User: The target is axonemal dynein light intermediate polypeptide 1, from Elopomorpha.

Target sequence: MVGSLSGEWSDGGGLWVQRVSSTPGSRMDVVKLEEQLNLKLQQRQARETGICDVRRELYSQCFDELIRQETINCTDRGLLLLRVRDEISMCMAAYQTLDESSVAFGIRKVLHAEQGKAEMEKQIQDLEEEKRALERQQKEMEAECEAVNLREMERQVMEDKKHTEEIEFLKRTNQQLKFQLSGISQKK

Starting minibinder sequence: DPTLDDYFSRAVRAIIQALAEASVDDFEDLLRDLRRAQDTDPPARIMLPFAQTLYDYFKGEIDAAAN

Folding the sequences together gives this model.
Amino acid sequence: MVGSLSGEWSDGGGLWVQRVSSTPGSRMDVVKLEEQLNLKLQQRQARETGICDVRRELYSQCFDELIRQETINCTDRGLLLLRVRDEISMCMAAYQTLDESSVAFGIRKVLHAEQGKAEMEKQIQDLEEEKRALERQQKEMEAECEAVNLREMERQVMEDKKHTEEIEFLKRTNQQLKFQLSGISQKK
Amino acid sequence: DPTLDDYFSRAVRAIIQALAEASVDDFEDLLRDLRRAQDTDPPARIMLPFAQTLYDYFKGEIDAAAN
């Protein structure tokens, strides 16, 4: 087992090679930082995958703390991590800007479609008003036709009544004439 | 699909492993995944140079310490 390379072994007589890596106390600080990260992720219910602002914030804070700790322990390593952090941040911001441009294009396309929808809805409203106007005209024409039919029926009834009265008048007249003729024949 | 934040989280964990355990296994796993995805996945293409730079640095330190 190469356990002699562990931090517990590291004070073996001034060999520079044993001091190139982090000391046992420095490793303990990193382990504690990881434990705090795990605890905070659980406490704030950060998602393990996908988009999560809380997780991004916590990992970014952890990275910044790693940079601060390593700058104290090993200046060259701290500076490397700092440069990587800065360049990652620039790239992430540039990527987000490109993604926002893609979203802006999609929003503009949706707004254009909504403008066309509004024009179509106005056309639907206009057509519905025209439909209602034509329905009113149809009902007016139907009522006019019924009124004409009713007047024609009333005229026919009046004509029939007049005809019946004429028939009865002629019958009375005919019977009167027959009585007169019968009276003449007799006589005598 | 892994997001840029997913890869960033893995990179931070890989740094922690290198510092706490003197191991680059997590970096190697991350680099493998990034290389597989870089042709089709912009987040992987963005993260790959940074993960590679960090891996080269920590691997070099670990190898130097072994000598």
């Amino acid at each position: 087992m190469v356990g002699s390379l562990s931090g517990e072994w590291s004070d073996g007589g001034g060999l520079w090679v044993q001091r190139v890596s982090s000391t046992p106390g420095s490793r303990m600080d990193v382990v504690k930082l990881e434990e705090q990260l795990n605890l905070k992720l659980q406490q704030r219910q950060a998602r393990e995958t996908g988009i999560c602002d809380v997780r991004r914030e916590l990992y970014s804070q952890c990275f910044d703390e790693l940079i601060r700790q390593e700058t104290i322990n090993c200046t060259d390593r701290g500076l490397l991590l700092l440069r990587v952090r800065d360049e990652i941040s620039m790239c992430m911001a540039a990527y987000q800007t490109l993604d926002e441009s893609s979203v802006a294009f999609g929003i503009r396309k949706v707004l254009h479609a909504e403008q066309g929808k509004a024009e179509m809805e106005k056309q639907i409203q206009d057509l519905e008003e025209e439909k209602r106007a034509l329905e009113r005209q149809q009902k007016e024409m139907e009522a006019e036709c019924e009124a004409v039919n009713l007047r024609e029926m009333e005229r026919q009834v009046m004509e029939d009544k007049k005809h019946t009265e004429e028939i009865e008048f002629l019958k009375r007249t005919n019977q009167q004439l027959k009585f007169q003729l019968s009276g003449i024949s007799q006589k005598k | 699909d892994p997001t840029l934040d997913d890869y960033f989280s893995r990179a931070v964990r890989a740094i922690i492993q290198a510092l706490a355990e003197a191991s680059v296994d997590d970096f190697e796993d991350l680099l493998r995944d990034l290389r597989r995805a870089q042709d089709t996945d912009p987040p992987a293409r963005i993260m790959l140079p940074f993960a590679q730079t960090l891996y080269d640095y920590f691997k070099g330190e670990i190898d130097a310490a072994a000598n």

All structures and binding changes here are computed from modelled interfaces, not measured.

In the binder's first helix, Ser9 rests against the target's Tyr59. Would changing Ser9 to Ala help or hurt the interaction?

Reply: Neither, really, according to the prediction. Alanine still touches Tyr59, which suggests that this contact does not need the hydroxyl. The starting design remains the best so far.

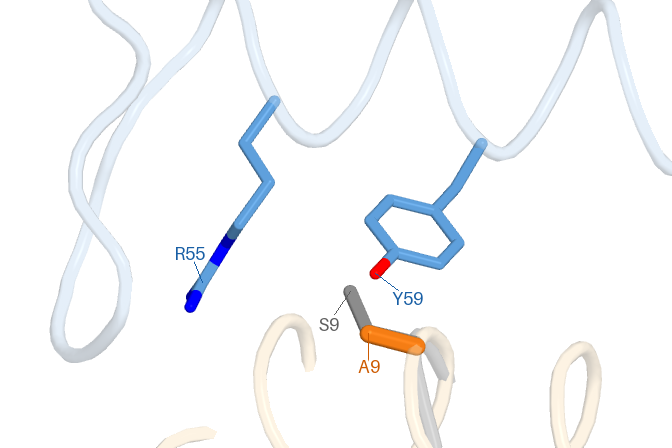
Ser9 to Ala beside the target's Arg55 and Tyr59, with the old side chain gray, the new one orange and target residues blue. Here and below, any dashes link polar atoms that lie close in one sampled model; only those that persist from model to model count as bonds in the text.

User: Ser23 lies in a binder loop and makes no lasting target contact. Tell me if Ser23 to Thr compromises binding.

Reply: No, predicted binding is intact, though no better. Threonine also stays clear of the target, so its extra methyl probably has nothing to engage. Ser23 stays.

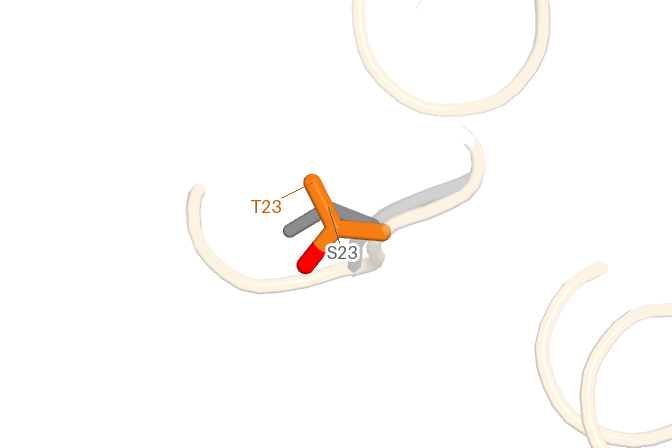
Ser23 to Thr, with no target residue near enough to show.

User: The binder's Asp6, in helix 1, touches the target's Thr49, hydrogen-bonds to the Gly50 backbone and forms a salt bridge with Arg55. With Asp6 to Glu, would binding get stronger?

Reply: No, it is expected to stay about the same. The longer acid keeps the Thr49 and Gly50 contacts but loses the salt bridge, so that pairing may be dispensable. Asp6 is retained.

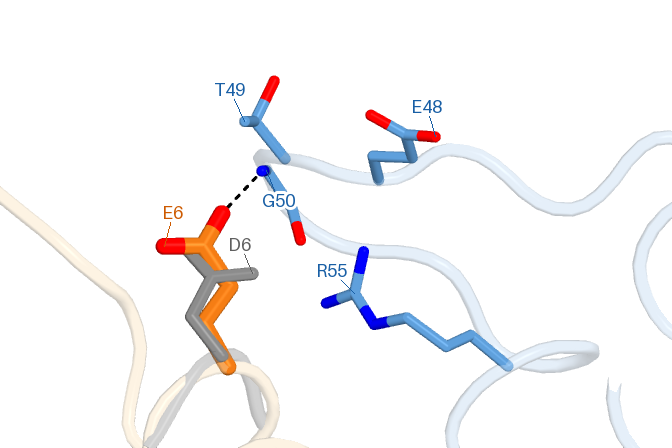
Asp6 to Glu with the target's Glu48, Thr49, Gly50 and Arg55.

User: Ala20, in the same helix, only grazes the target's Arg27, Val30 and Val31. Is the Ala20 to Arg mutant a poorer binder than the best design so far?

Reply: No, it is modelled as equivalent and is not kept. Arginine lies against both valines and forms a salt bridge with the target's Glu34. The binder's Ile16 and Leu19 lose contacts, however, which may offset the gain.

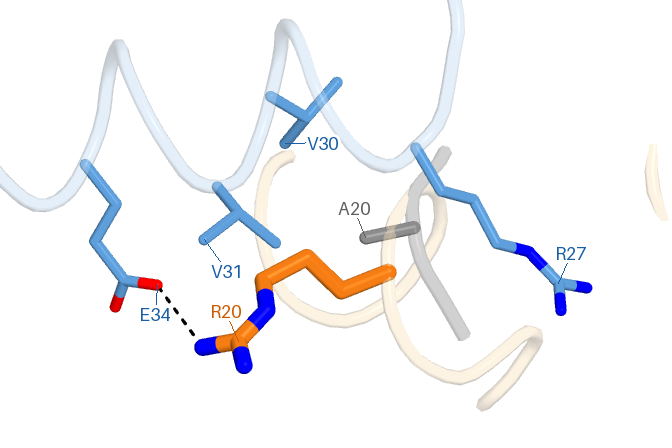
Ala20 to Arg with the target's Arg27, Val30, Val31 and Glu34.

User: Pro42, in the binder's third helix, just brushes the target's Tyr95. Would Pro42 to His help or hurt?

Reply: Neither, in the model. Histidine finds no stable partner on the target, and the proline's faint contact probably contributed little. The change is set aside.

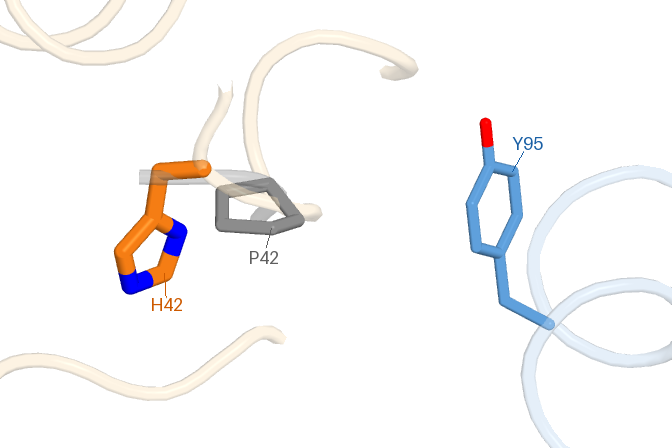
Pro42 to His near the target's Tyr95.

User: Val12, in binder helix 1, sits against the target's Tyr59 and Phe63. Tell me if Val12 to Tyr compromises binding.

Reply: Yes, predicted binding is severely compromised. Tyrosine touches both rings and reaches the target's Ile88, but the binder's Phe8 loses contact with the target's Tyr59 and Ser60, and its Asp5 no longer rests against Arg56. The likely cause is crowding: a large ring in a space suited to valine shifts how the helix sits. Val12 stays.

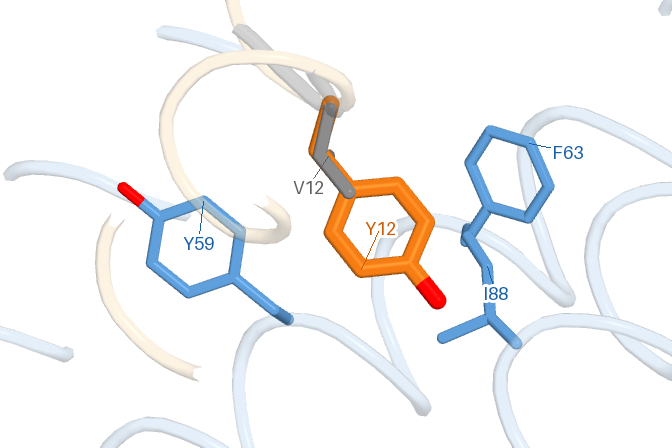
Val12 to Tyr with the target's Tyr59, Phe63 and Ile88, the old binder overlaid on the new pose.

User: One turn along, the binder's Ile15 also touches the target's Phe63. If the binder carried Ile15 to Leu, would binding strengthen?

Reply: No, computed binding is much the same. Leucine keeps Phe63 and adds the target's Leu66 and Leu81, but exchanging hydrophobic side chains of equal size may bury little extra surface. Isoleucine remains.

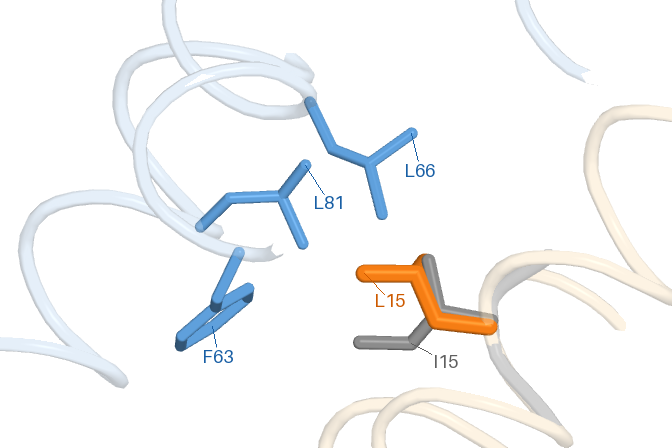
Ile15 to Leu with the target's Phe63, Leu66 and Leu81.

User: Phe50, in binder helix 3, lies across the target's Val84, Glu87, Ile88 and Cys91. Is the Phe50 to Tyr mutant a poorer binder?

Reply: No, it is predicted to be equivalent. Tyrosine hydrogen-bonds to Glu87 and keeps the other contacts except Val84. A polar gain plausibly balances a hydrophobic loss, and Phe50 stays.

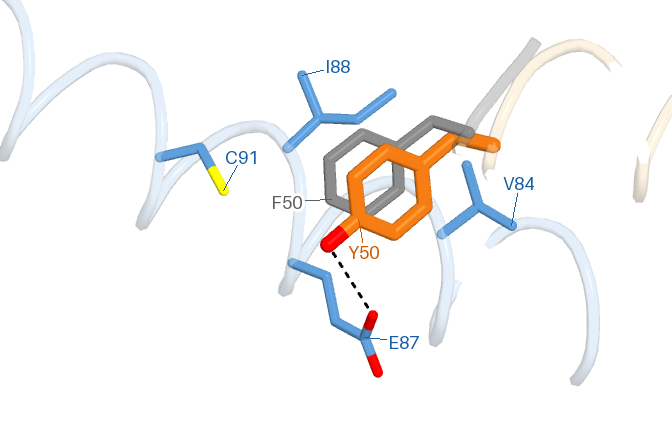
Phe50 to Tyr with the target's Val84, Glu87, Ile88 and Cys91.

User: Further along that helix, Tyr57 leans on the target's Arg77 and Leu80. Would Tyr57 to His help or hurt the interaction?

Reply: Neither, by the prediction. The smaller ring keeps both contacts and hydrogen-bonds to Arg77, so it seems able to do a similar job. The best design so far is unchanged.

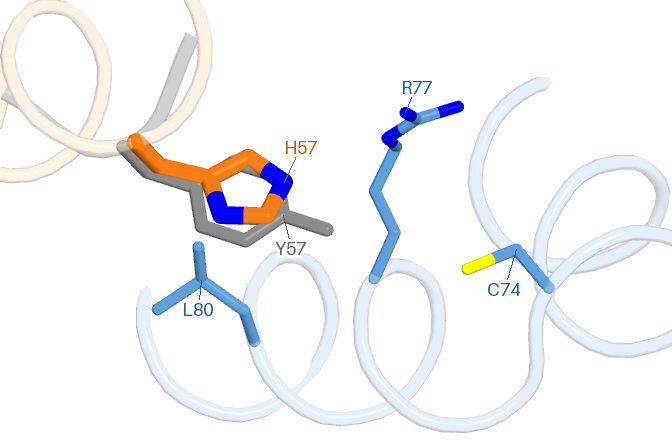
Tyr57 to His with the target's Cys74, Arg77 and Leu80.

User: Met47, also in binder helix 3, makes only glancing contact with the target's Ile88. Tell me if Met47 to Lys compromises binding.

Reply: Yes, modelled binding weakens, so Met47 stays. Lysine makes no persistent target contact, and the binder's Thr3 and Asp6 lose their hold on the target's Gly50, although a few contacts appear elsewhere. A charge beside hydrophobic Ile88 is probably unfavorable, since it would give up surrounding water without gaining a partner.

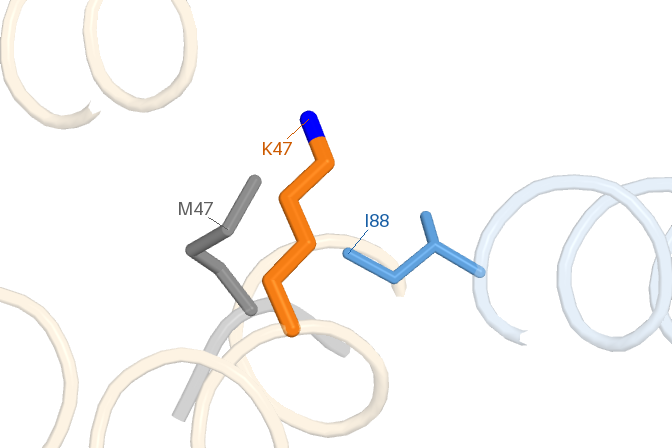
Met47 to Lys near the target's Ile88.

User: Late in helix 3, the binder's Glu61 forms a salt bridge with the target's Arg77. With Glu61 to Asn, would binding get stronger?

Reply: No, it is expected to stay about level. Asparagine hydrogen-bonds to Arg77, suggesting that a neutral polar partner can stand in for the acid. The change is not carried forward.

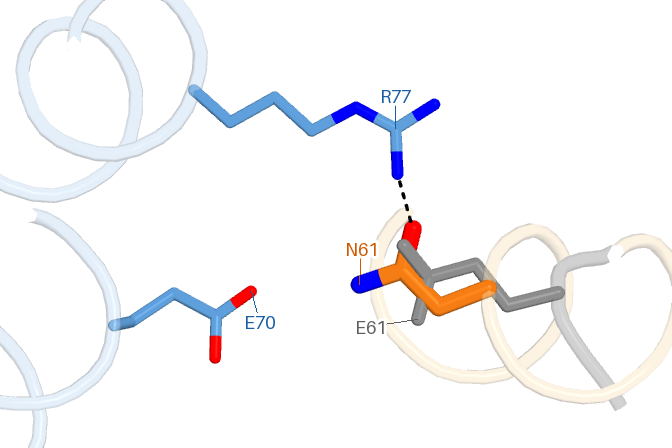
Glu61 to Asn with the target's Glu70 and Arg77.

User: Ala11, in binder helix 1, has no consistent contact with the target. Is the Ala11 to Phe mutant a poorer binder than the best design so far?

Reply: No, it is predicted to be a better binder. The ring reaches the target's Phe63, Val84 and Ile88, and probably fills space that alanine left empty. Hydrogen bonds also appear from the binder's Asp5 to the target's Cys52 backbone and from the binder's Ser9 to the target's Arg55. This mutant becomes the best design so far.

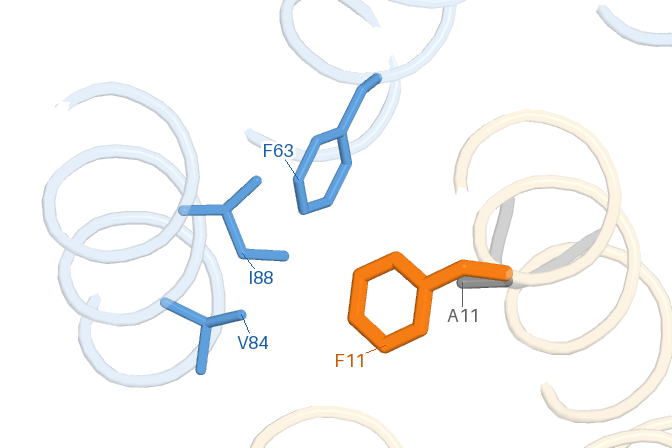
Ala11 to Phe with the target's Phe63, Val84 and Ile88.

User: With Phe11 in place, the binder's Ser9 both touches the target's Tyr59 and hydrogen-bonds to Arg55. Would Ser9 to Ala help or hurt now?

Reply: Again neither, in the model. Alanine keeps the Tyr59 contact and gives up the hydrogen bond, which may be worth little because water competes for such bonds. Serine stays.

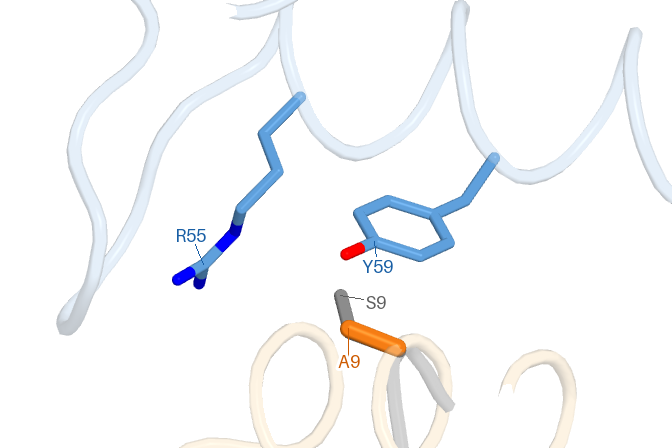
Ser9 to Ala in the Phe11 design, with the target's Arg55 and Tyr59.

User: Asp26, in the binder's second helix, has no regular partner on the target. Tell me if Asp26 to Arg compromises binding.

Reply: No, computed binding holds steady. Arginine forms a salt bridge with the target's Glu34, but that acid already pairs with the binder's Arg13, so a second partner may add little. Asp26 remains.

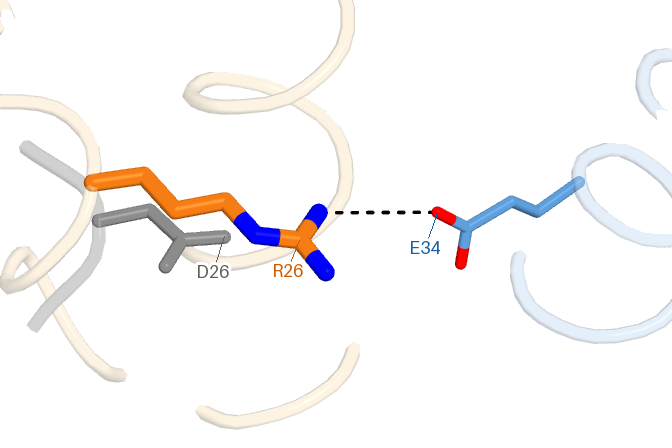
Asp26 to Arg near the target's Glu34.

User: Asp1, in the loop that begins the binder, makes no lasting target contact. If the binder carried Asp1 to Ser, would binding get stronger?

Reply: Yes, it is predicted to get stronger. Serine makes no lasting contact either, and the only gain is elsewhere, where the binder's Met47 settles against the target's Ile88. Removing a negative charge might matter, but the contacts do not clearly explain the result. Ser1 joins Phe11 in the best design so far.

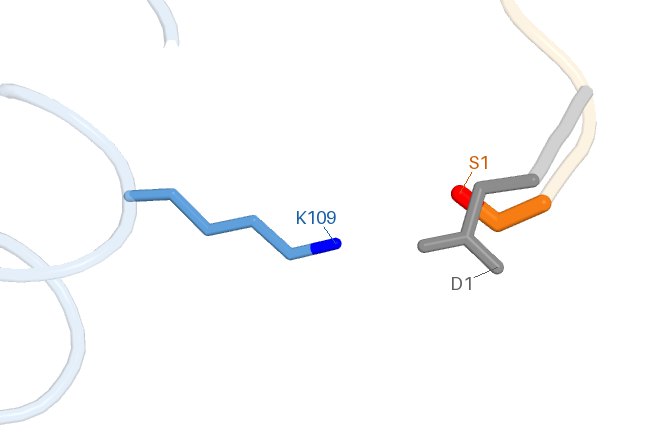
Asp1 to Ser with the target's Lys109.

User: Pro43, in binder helix 3, rests on the target's Tyr95. Is the Pro43 to Ile mutant a poorer binder than that design?

Reply: No, the model treats it as equivalent. Isoleucine only skims the target's Met92 and Tyr95, while the binder's Pro42 takes up contact with Tyr95, perhaps compensating. Pro43 stays.

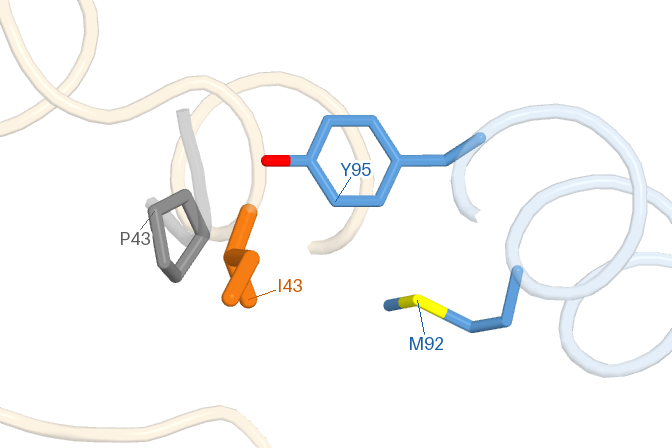
Pro43 to Ile with the target's Met92 and Tyr95.

User: The binder's Phe11 sits among the target's Phe63, Val84 and Ile88. Would Phe11 to His help or hurt?

Reply: Neither, really, in the prediction. Histidine makes only faint contact with Ile88, so the contacts do not explain why it does as well. Partly filling the space may be enough, which cautions against crediting phenylalanine's advantage over alanine wholly to hydrophobic packing. Phe11 is retained.

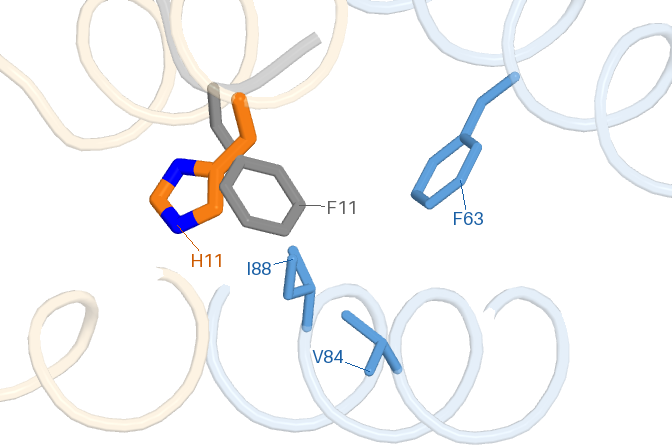
Phe11 to His with the target's Phe63, Val84 and Ile88.

User: Ile15, in binder helix 1, still touches the target's Phe63. Tell me if Ile15 to Pro compromises binding.

Reply: No, predicted binding is about the same. Proline only brushes the target's Phe63 and Leu66, and the binder's Phe8 and Ile16 lose contacts, so the tolerance is hard to explain. Proline lacks the backbone NH that a helix needs for hydrogen bonding, so it remains a folding risk. Ile15 stays.

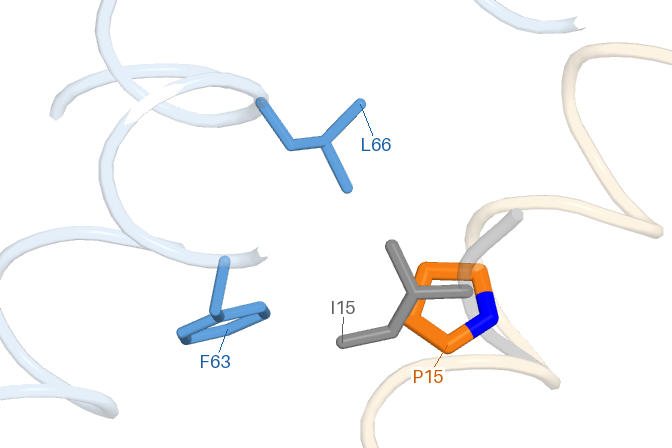
Ile15 to Pro with the target's Phe63 and Leu66.

User: Which design is best overall?

Reply: The one carrying Ala11 to Phe and Asp1 to Ser. It is predicted to bind far better than the starting design, and its interface is modelled with confidence.

Final sequence: SPTLDDYFSRFVRAIIQALAEASVDDFEDLLRDLRRAQDTDPPARIMLPFAQTLYDYFKGEIDAAAN

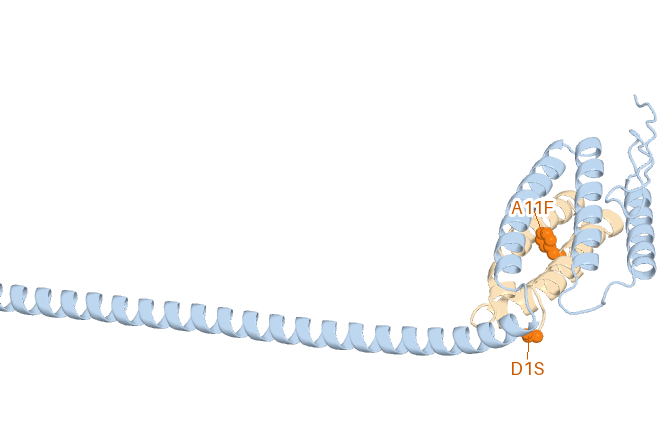
The final complex, with the target pale blue, the binder pale orange and the changed side chains, Ser1 and Phe11, as orange spheres.

User: What does this target want from a binder?

Reply: The predictions favor a hydrophobic face built from binder helices 1 and 3. On helix 1, Leu4, Phe8, Phe11, Val12 and Ile16 cover a target surface that includes Tyr59, Phe63, Leu66, Ile88 and Met92. Position 11 does better with a ring than with alanine, whereas neighboring position 12 favors compact valine over tyrosine. On helix 3, Met47, Phe50 and Leu54 meet the patch around the target's Val84 and Ile88. Position 47 favors nonpolar methionine over lysine, and positions 50 and 57 each accept an alternative ring.

Polar contacts border this face. The binder's Asp5, Asp6 and Glu61 pair with the target's Arg56, Arg55 and Arg77 respectively, and the binder's Arg13 pairs with the target's Glu34. Glutamate serves equally at position 6, as does asparagine at 61, while position 1 favors serine over aspartate for unclear reasons. The roles of untested binder residues, such as Phe8 and Arg13, are inferred from contacts alone.

The predictions argue against bulk at position 12 and a positive charge at position 47, and they show no clear reward for extra salt bridges to the target's Glu34.